# Reviewing a minibinder against UPF0102 protein KKC69_03810

A phenylalanine on one strand of the target, the bacterial UPF0102 protein KKC69_03810, is the landmark of this site. The starting 74-residue minibinder gathers side chains from a helix, a loop and a strand around its ring. Every structure and outcome below is a computed view of the interface, and none comes from the bench.

Target sequence: MNGTTDPPQVLGSRGERIATAFLRRKGYQILETGFRFGRGEIDIIARDGEYLVFVEVKTRSDLHYGGAEEAVDKEKRCQIRKVALGYLYRLHGALPFCRFDVVAVSSDSRSNRYNVRHFPNAFE

Starting binder: MSKAERKVKRILKELRRLAKKASGEERKDYLKAIKELKEKYKRAKKLKPSFFFAVKLLSGKIYVVNYHPKRRRR

Folding the sequences together gives this model.
Amino acid sequence: MNGTTDPPQVLGSRGERIATAFLRRKGYQILETGFRFGRGEIDIIARDGEYLVFVEVKTRSDLHYGGAEEAVDKEKRCQIRKVALGYLYRLHGALPFCRFDVVAVSSDSRSNRYNVRHFPNAFE
Amino acid sequence: MSKAERKVKRILKELRRLAKKASGEERKDYLKAIKELKEKYKRAKKLKPSFFFAVKLLSGKIYVVNYHPKRRRR
Repeated sequence: MNGTTDPPQVLGSRGERIATAFLRRKGYQILETGFRFGRGEIDIIARDGEYLVFVEVKTRSDLHYGGAEEAVDKEKRCQIRKVALGYLYRLHGALPFCRFDVVAVSSDSRSNRYNVRHFPNAFE
Repeated sequence: MSKAERKVKRILKELRRLAKKASGEERKDYLKAIKELKEKYKRAKKLKPSFFFAVKLLSGKIYVVNYHPKRRRR
């Protein structure tokens, strides 16, 4: 049982750690966290079989302002695509098939735990 | 013809043109990219959804194809 000592303002970083652990349990290989290119960032880059997966992690603040949990607006999608291309420029050899996922992390006050939902192919 | 197929054909046309003008290692690189693109497109049609695939030249240039299985939610 994990007691939480983290202040609330670091939940985004904690949400990323939770999403990372979740993907590992699903059998994904985590390649990078917080990959930056230019002015953008991708929260998690992982391998799922033949796929290279670029993951956006959404937290409590992102989930409570309406819209579908898996939704990513056009500007953010464009930014993520550019960062993904930056990552691909650095790879050696044949490039894998690629996709964009969302992992939504929210706290559940009733159980004092986190809910994690995974949306593969969440956007293009 | 699908959007992805149209893009693949356009990229192949460009790579063939470049290969025709090139020699040595550069020509071999273009020919390898042509083969790889054809194979990736063939495999993409068999895989569950892939949002994109790409071929990278030794020069670092990347050709990207966005692939979407049929969208029927209209």

That landmark is target Phe97, and binder Lys40, Arg43, Leu47 and Phe53 all rest against it. Next door, binder Phe51 and Phe52 form backbone hydrogen bonds with target Cys98, while binder Ile62 meets Leu88 and Tyr89 on a target helix. Every substitution is made in the binder, and each step is compared with the template, the best design up to that point.

## Step 1: p.Lys40Arg, p.Phe51Leu and p.Ala54Asn

Modelling p.Lys40Arg, p.Phe51Leu and p.Ala54Asn together suggests poorer binding to the target. In the template, Lys40 hydrogen-bonds to the backbone of target Leu95 and lies against Phe97. Phe51 pairs with target Cys98 and packs on Asn121, Phe123 and Glu124, while Ala54 grazes Leu95. The variant cannot be placed with confidence, so its contacts are unknown and no single substitution can be blamed. The starting design remains the template.

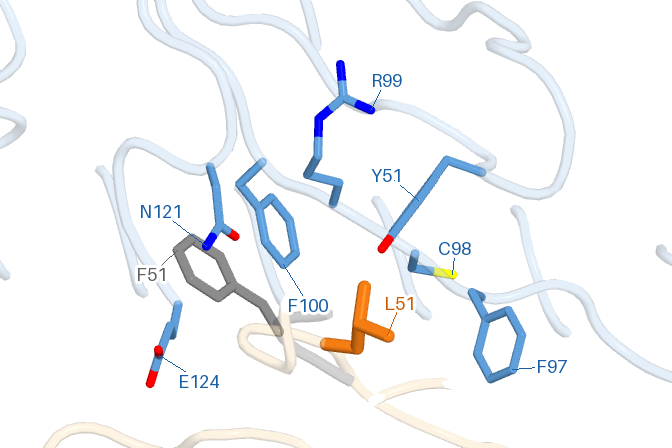
The p.Phe51Leu substitution, with the old side chain in gray, the new one in orange, and target residues including Phe97, Cys98 and Asn121 in blue. Each close-up shows one of several predicted models, with close polar atoms joined by dashes; the discussion ignores those that don't recur across predictions.

## Step 2: p.Glu36Arg, p.Phe52Glu and p.Ala54Ser

The binder carrying p.Glu36Arg, p.Phe52Glu and p.Ala54Ser is predicted to underperform the template. Glu36 and Ala54 only brush the target loop around Leu95, whereas Phe52 packs against target Leu88, Cys98 and Phe100. No reliable pose emerges. A carboxylate in that nonpolar pocket is the likeliest cause, although the substitutions are not separated here. All three are dropped.

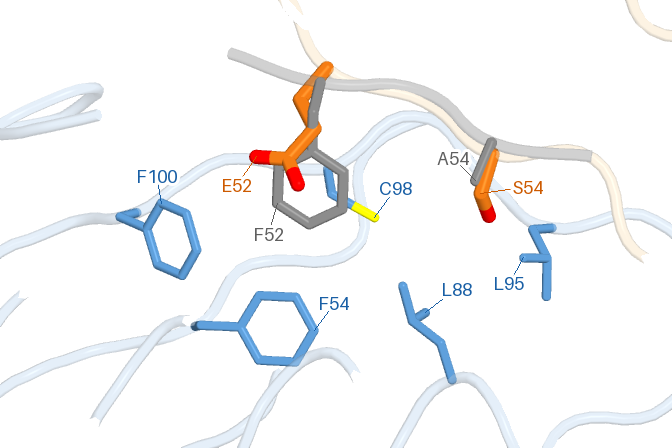
The p.Phe52Glu and p.Ala54Ser substitutions, laid onto the template's pose near target Leu88, Leu95, Cys98 and Phe100.

## Step 3: p.Phe53Tyr

Under p.Phe53Tyr, the modelled interaction is essentially undisturbed. Both rings pack on target Phe97, and the added hydroxyl finds no partner on the target. The shared aromatic ring presumably supplies the contact, and the template keeps Phe53.

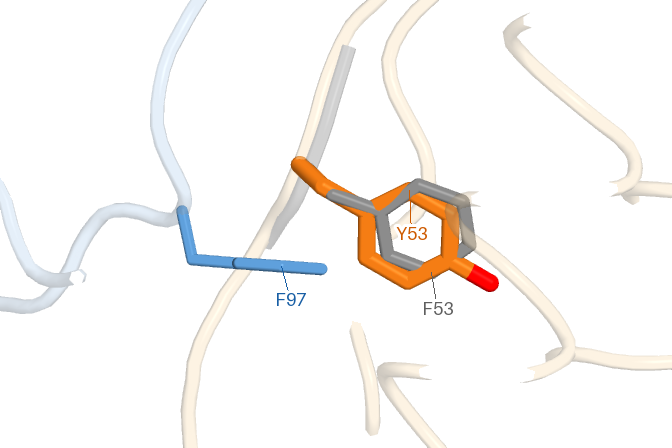
The p.Phe53Tyr substitution beside target Phe97.

## Step 4: p.Leu58Met, p.Ile62Phe and p.Asn66Asp

For the p.Leu58Met, p.Ile62Phe and p.Asn66Asp variant, the predicted affinity improves. Phe62 keeps the isoleucine's contacts with target Leu88 and Tyr89 and also reaches Leu95, as a larger ring can on a broad hydrophobic surface. Asp66 forms a salt bridge with target Arg81, where the neutral asparagine has no lasting contact. Neither leucine nor methionine at 58 engages the target steadily. The ring and the charge are both plausible contributors, and all three substitutions enter the template.

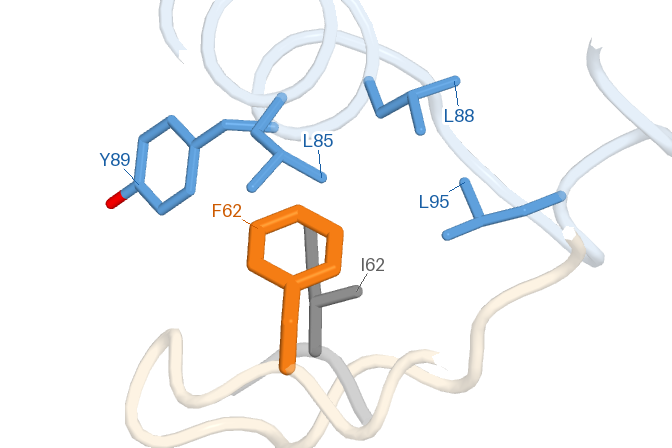
The p.Ile62Phe substitution with target Leu85, Leu88, Tyr89 and Leu95.

## Step 5: p.Phe52Ile

The p.Phe52Ile variant is predicted to bind the target worse. Phe52 combines backbone pairing to target Cys98 with packing on Leu88 and Phe100, and with isoleucine the complex has no dependable arrangement. Because this substitution stands alone, it shows that hydrophobic character is not enough here. The shorter, branched side chain probably cannot fill the space as a flat ring does. Phe52 stays.

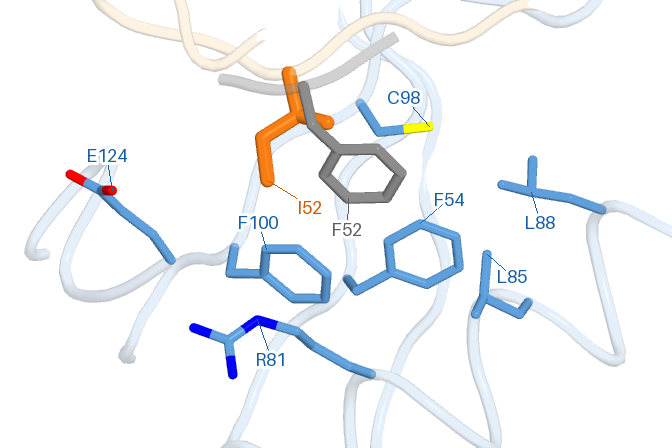
The p.Phe52Ile substitution among target residues including Phe54, Leu88, Cys98 and Phe100.

## Step 6: p.Lys40Met, p.Ser50Thr and p.Asp66Tyr

With p.Lys40Met, p.Ser50Thr and p.Asp66Tyr, the computed association with the target seems to hold. Met40 loses the lysine's hydrogen bond and only skims target Leu95 and Phe97. Thr50 retains the serine's backbone hydrogen bond to target Asn121. Tyr66 trades the salt bridge with target Arg81 for packing on Glu124. Either the lost polar contacts are dispensable or other changes offset them. The template is unchanged.

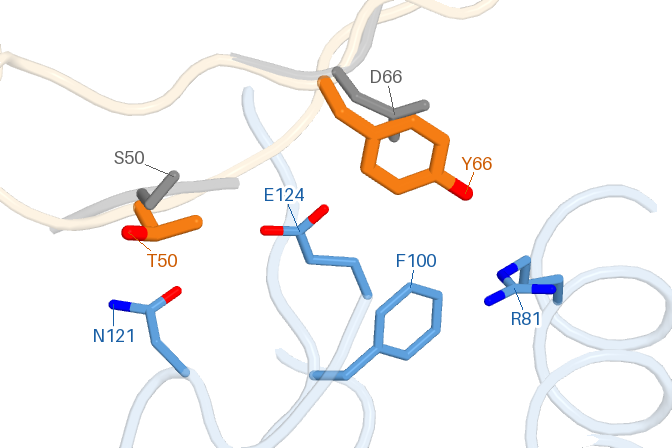
The p.Ser50Thr and p.Asp66Tyr substitutions with target Arg81, Phe100, Asn121 and Glu124.

## Step 7: p.Phe51Met and p.Ala54Gly

Modelling p.Phe51Met with p.Ala54Gly suggests better binding. In the current template, binder Phe51 lies against target Tyr51, Phe97 and Arg99, and Met51 keeps only the aromatic partners. Gly54, like the alanine, hardly meets target Leu95. Elsewhere, binder Lys56 gains packing on Leu95, and Ser50 loses its hydrogen bond to target Asn121.

These contacts do not clearly explain the gain. A flexible methionine and the removal of a methyl group may let the strand settle more comfortably. Both substitutions are carried forward.

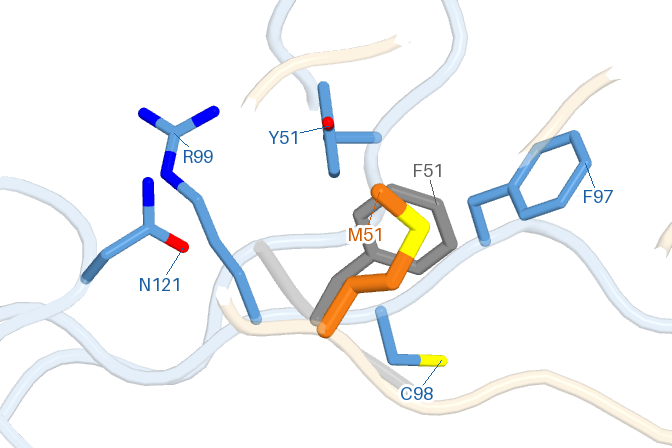
The p.Phe51Met substitution with target Tyr51, Phe97, Cys98, Arg99 and Asn121.

## Step 8: p.Phe52Ile, p.Phe62Asn and p.His68Lys

The binder carrying p.Phe52Ile, p.Phe62Asn and p.His68Lys falls far below the template in predicted binding. In the template, Phe52 packs on target Phe54, Leu88, Cys98 and Phe100. Phe62 covers target Leu88, Tyr89 and Leu95, and His68 hydrogen-bonds to Glu124. The variant's position on the target is uncertain. Isoleucine at 52 is already unfavorable alone, and a small polar asparagine at 62 probably strips away more hydrophobic packing. The lysine's effect cannot be separated, and nothing is kept.

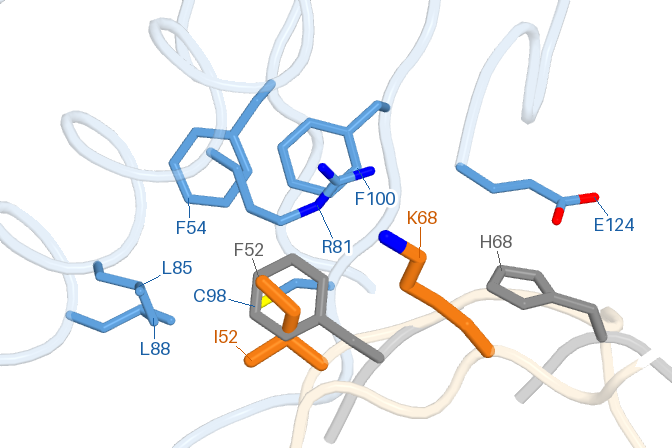
The p.Phe52Ile and p.His68Lys substitutions with target residues including Phe54, Leu88, Phe100 and Glu124.

## Step 9: p.Val64Ile

Due to p.Val64Ile, the predicted interaction is reinforced. Val64, on the binder's second strand, only just reaches target Leu85, while isoleucine packs against it. The extra carbon appears to close a small gap while preserving the branched shape that suits a strand. Ile64 joins the template.

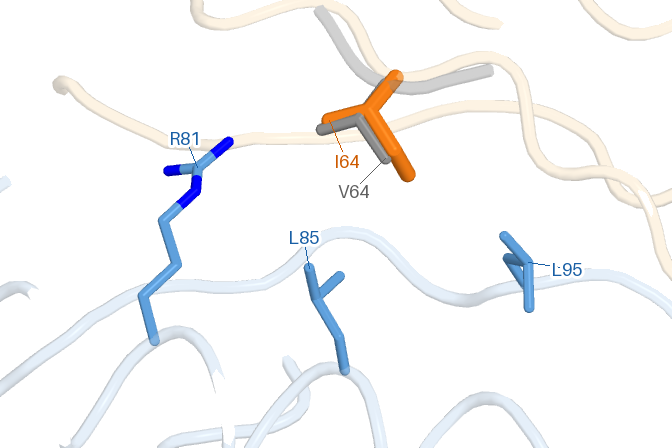
The p.Val64Ile substitution with target Arg81, Leu85 and Leu95.

## Step 10: p.Ser50Asn

For the p.Ser50Asn variant, the computed affinity improves. Ser50 by now makes only glancing contact with target Arg99, Asn121 and Glu124, whereas Asn50 packs on Asn121. Nearby, binder Lys48 regains a backbone hydrogen bond to target Tyr51, and binder Pro49 loses its packing on that residue. A somewhat longer polar side chain seems to fit this polar margin of the site. Asn50 is adopted.

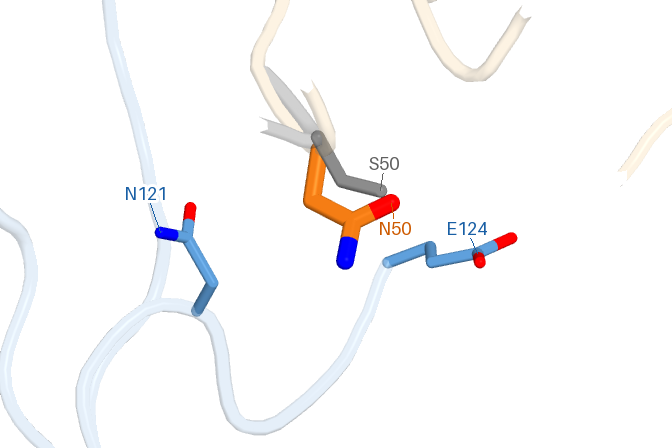
The p.Ser50Asn substitution beside target Asn121 and Glu124.

## Step 11: p.Lys40Trp

The p.Lys40Trp variant is expected to bind the target far worse. Lysine lays its slender chain against target Phe97 and offers its amine to the backbone of Leu95. With tryptophan, no convincing pose is found. Methionine gives up the same hydrogen bond in step 6 without a net loss, albeit alongside other substitutions, so the bulk of the indole is the more likely problem. Lys40 stays.

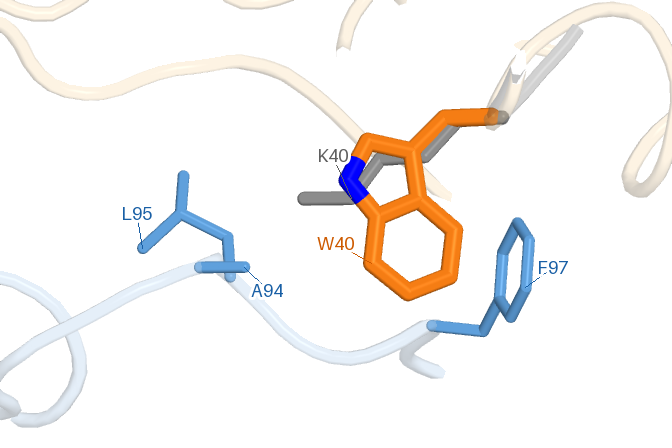
The p.Lys40Trp substitution with target Ala94, Leu95 and Phe97.

## Step 12: p.Phe52Trp, p.Gly60Val and p.His68Tyr

With p.Phe52Trp, p.Gly60Val and p.His68Tyr, the modelled association seems to deteriorate sharply. Trp52 retains the backbone pairing with target Cys98 and the packing on Phe100, but it leaves Leu88 and meets Arg81 and Leu85 instead. Val60, like the glycine, grazes target Tyr89, and Tyr68 packs on Glu124 as the histidine does.

The larger ring may fit the pocket poorly, or valine may strain a backbone that needs glycine. The contacts cannot distinguish these explanations, and the variant is set aside.

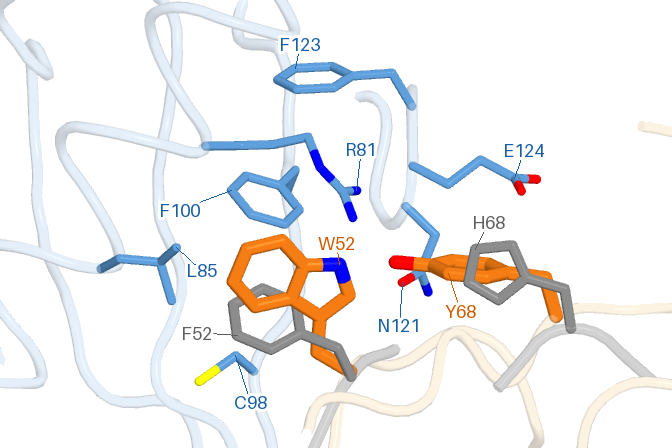
The p.Phe52Trp and p.His68Tyr substitutions with target residues including Arg81, Leu85, Phe100 and Glu124.

## Step 13: p.His68Leu

Modelling p.His68Leu suggests roughly unchanged binding. Leucine packs on target Glu124 just as histidine does in this template, so the position does not appear to need a polar ring. Binder Asn50 gains a hydrogen bond to the backbone of target Asn121, while Lys48 loses its bond to target Tyr51. The template keeps His68.

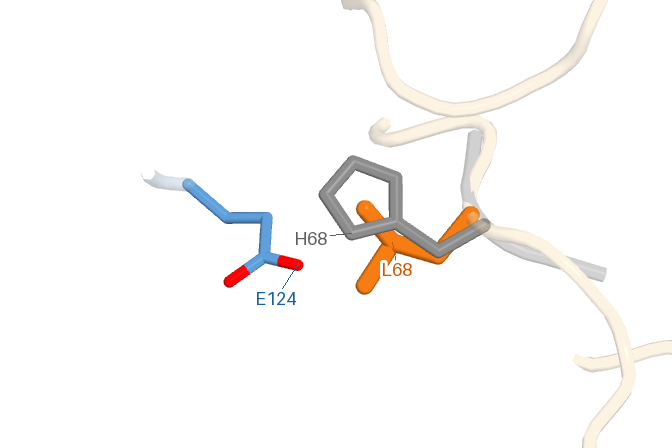
The p.His68Leu substitution beside target Glu124.

## Step 14: p.Val55Thr

The binder carrying p.Val55Thr is predicted to underperform the template by a wide margin. Val55 has only a faint contact with target Leu95, yet the threonine variant cannot be docked reliably. That contact does not account for so large an effect. Swapping a methyl for a hydroxyl may disturb the binder's own packing and hence the strand it presents. Val55 is retained.

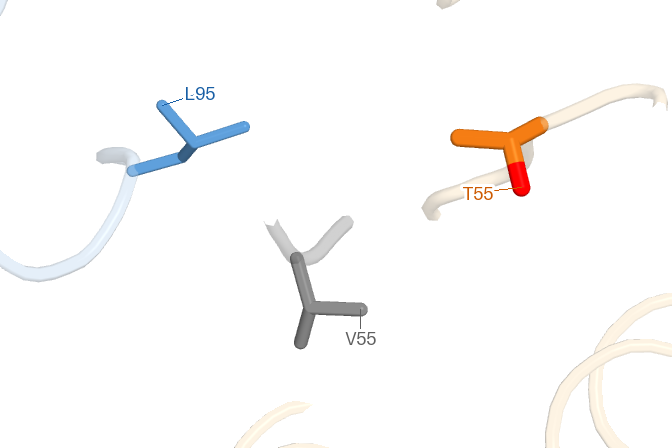
The p.Val55Thr substitution, laid onto the template's pose beside target Leu95.

## Step 15: p.Glu36Leu and p.His68Tyr

Due to p.Glu36Leu and p.His68Tyr together, the computed interaction is strengthened. Glu36 scarcely reaches target Ala94, whereas Leu36 packs on Gly93 and Ala94, small residues that offer no charge for a glutamate to pair with. Tyr68 keeps the contact with target Glu124.

Binder Gly54 and Lys56 also gain backbone-to-backbone hydrogen bonds with target Leu95 and Gly93, respectively, and Ala44 meets Phe97. In exchange, Lys56 no longer packs on target Leu95, nor Ile64 on Leu85. The longer run of backbone pairing may explain the gain, though neither substitution is tested alone. Both enter the template.

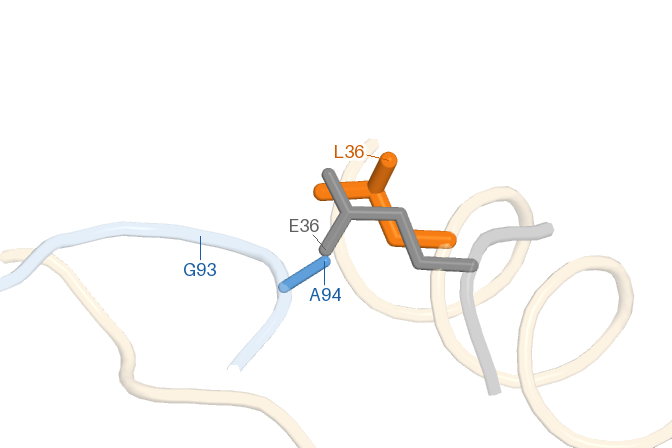
The p.Glu36Leu substitution beside target Gly93 and Ala94.

## Step 16: p.Arg43Ala

For the p.Arg43Ala variant, the predicted affinity declines steeply. Arg43 forms a salt bridge with target Glu50 and packs on Phe97. Alanine still contacts the ring but cannot make the ion pair, which points to the salt bridge as the main loss. Arg43 stays.

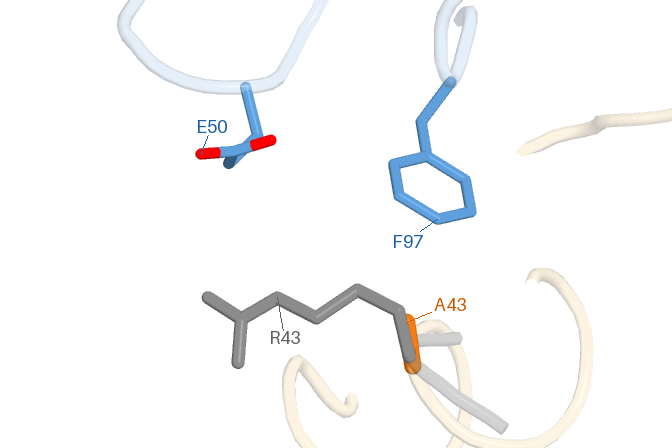
The p.Arg43Ala substitution with target Glu50 and Phe97.

## The resulting design

The best design overall is the step 15 variant, which has a confidently modelled interface and is predicted to bind far better than the starting binder. It carries p.Glu36Leu, p.Ser50Asn, p.Phe51Met, p.Ala54Gly, p.Leu58Met, p.Ile62Phe, p.Val64Ile, p.Asn66Asp and p.His68Tyr.

Final binder: MSKAERKVKRILKELRRLAKKASGEERKDYLKAIKLLKEKYKRAKKLKPNMFFGVKLMSGKFYIVDYYPKRRRR

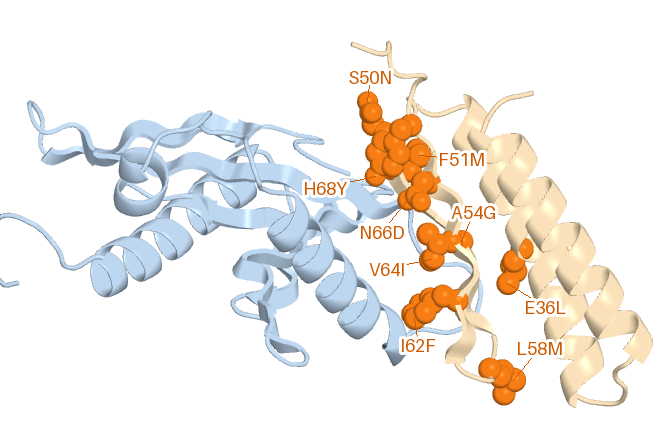
The final complex, with the target in pale blue, the binder in pale orange, and side chains that differ from the start as orange spheres.

## What the target wants from a binder

The predictions favor a binder strand that pairs with the target backbone at Cys98, Leu95 and Gly93, through binder positions 52, 54 and 56. They favor phenylalanine at 52, against target Leu88 and Phe100. Isoleucine there is unfavorable alone, and glutamate and tryptophan appear only in poorer variants.

Around target Phe97, the models prefer a slender side chain such as lysine at 40 and an arginine at 43 that reaches target Glu50. Either phenylalanine or tyrosine serves at 53. Isoleucine at 64, near target Leu85, and asparagine at 50, beside target Asn121, each improve predicted binding alone.

Support for Phe62 on the target helix, Asp66 opposite target Arg81, Leu36 on the target loop, and Met51 with Gly54 comes only from combined substitutions. Position 68 appears tolerant, accepting histidine, leucine or tyrosine against target Glu124. The clearest changes to avoid are tryptophan's bulk at 40, loss of the arginine at 43, loss of the phenyl ring at 52, and a polar threonine in place of Val55.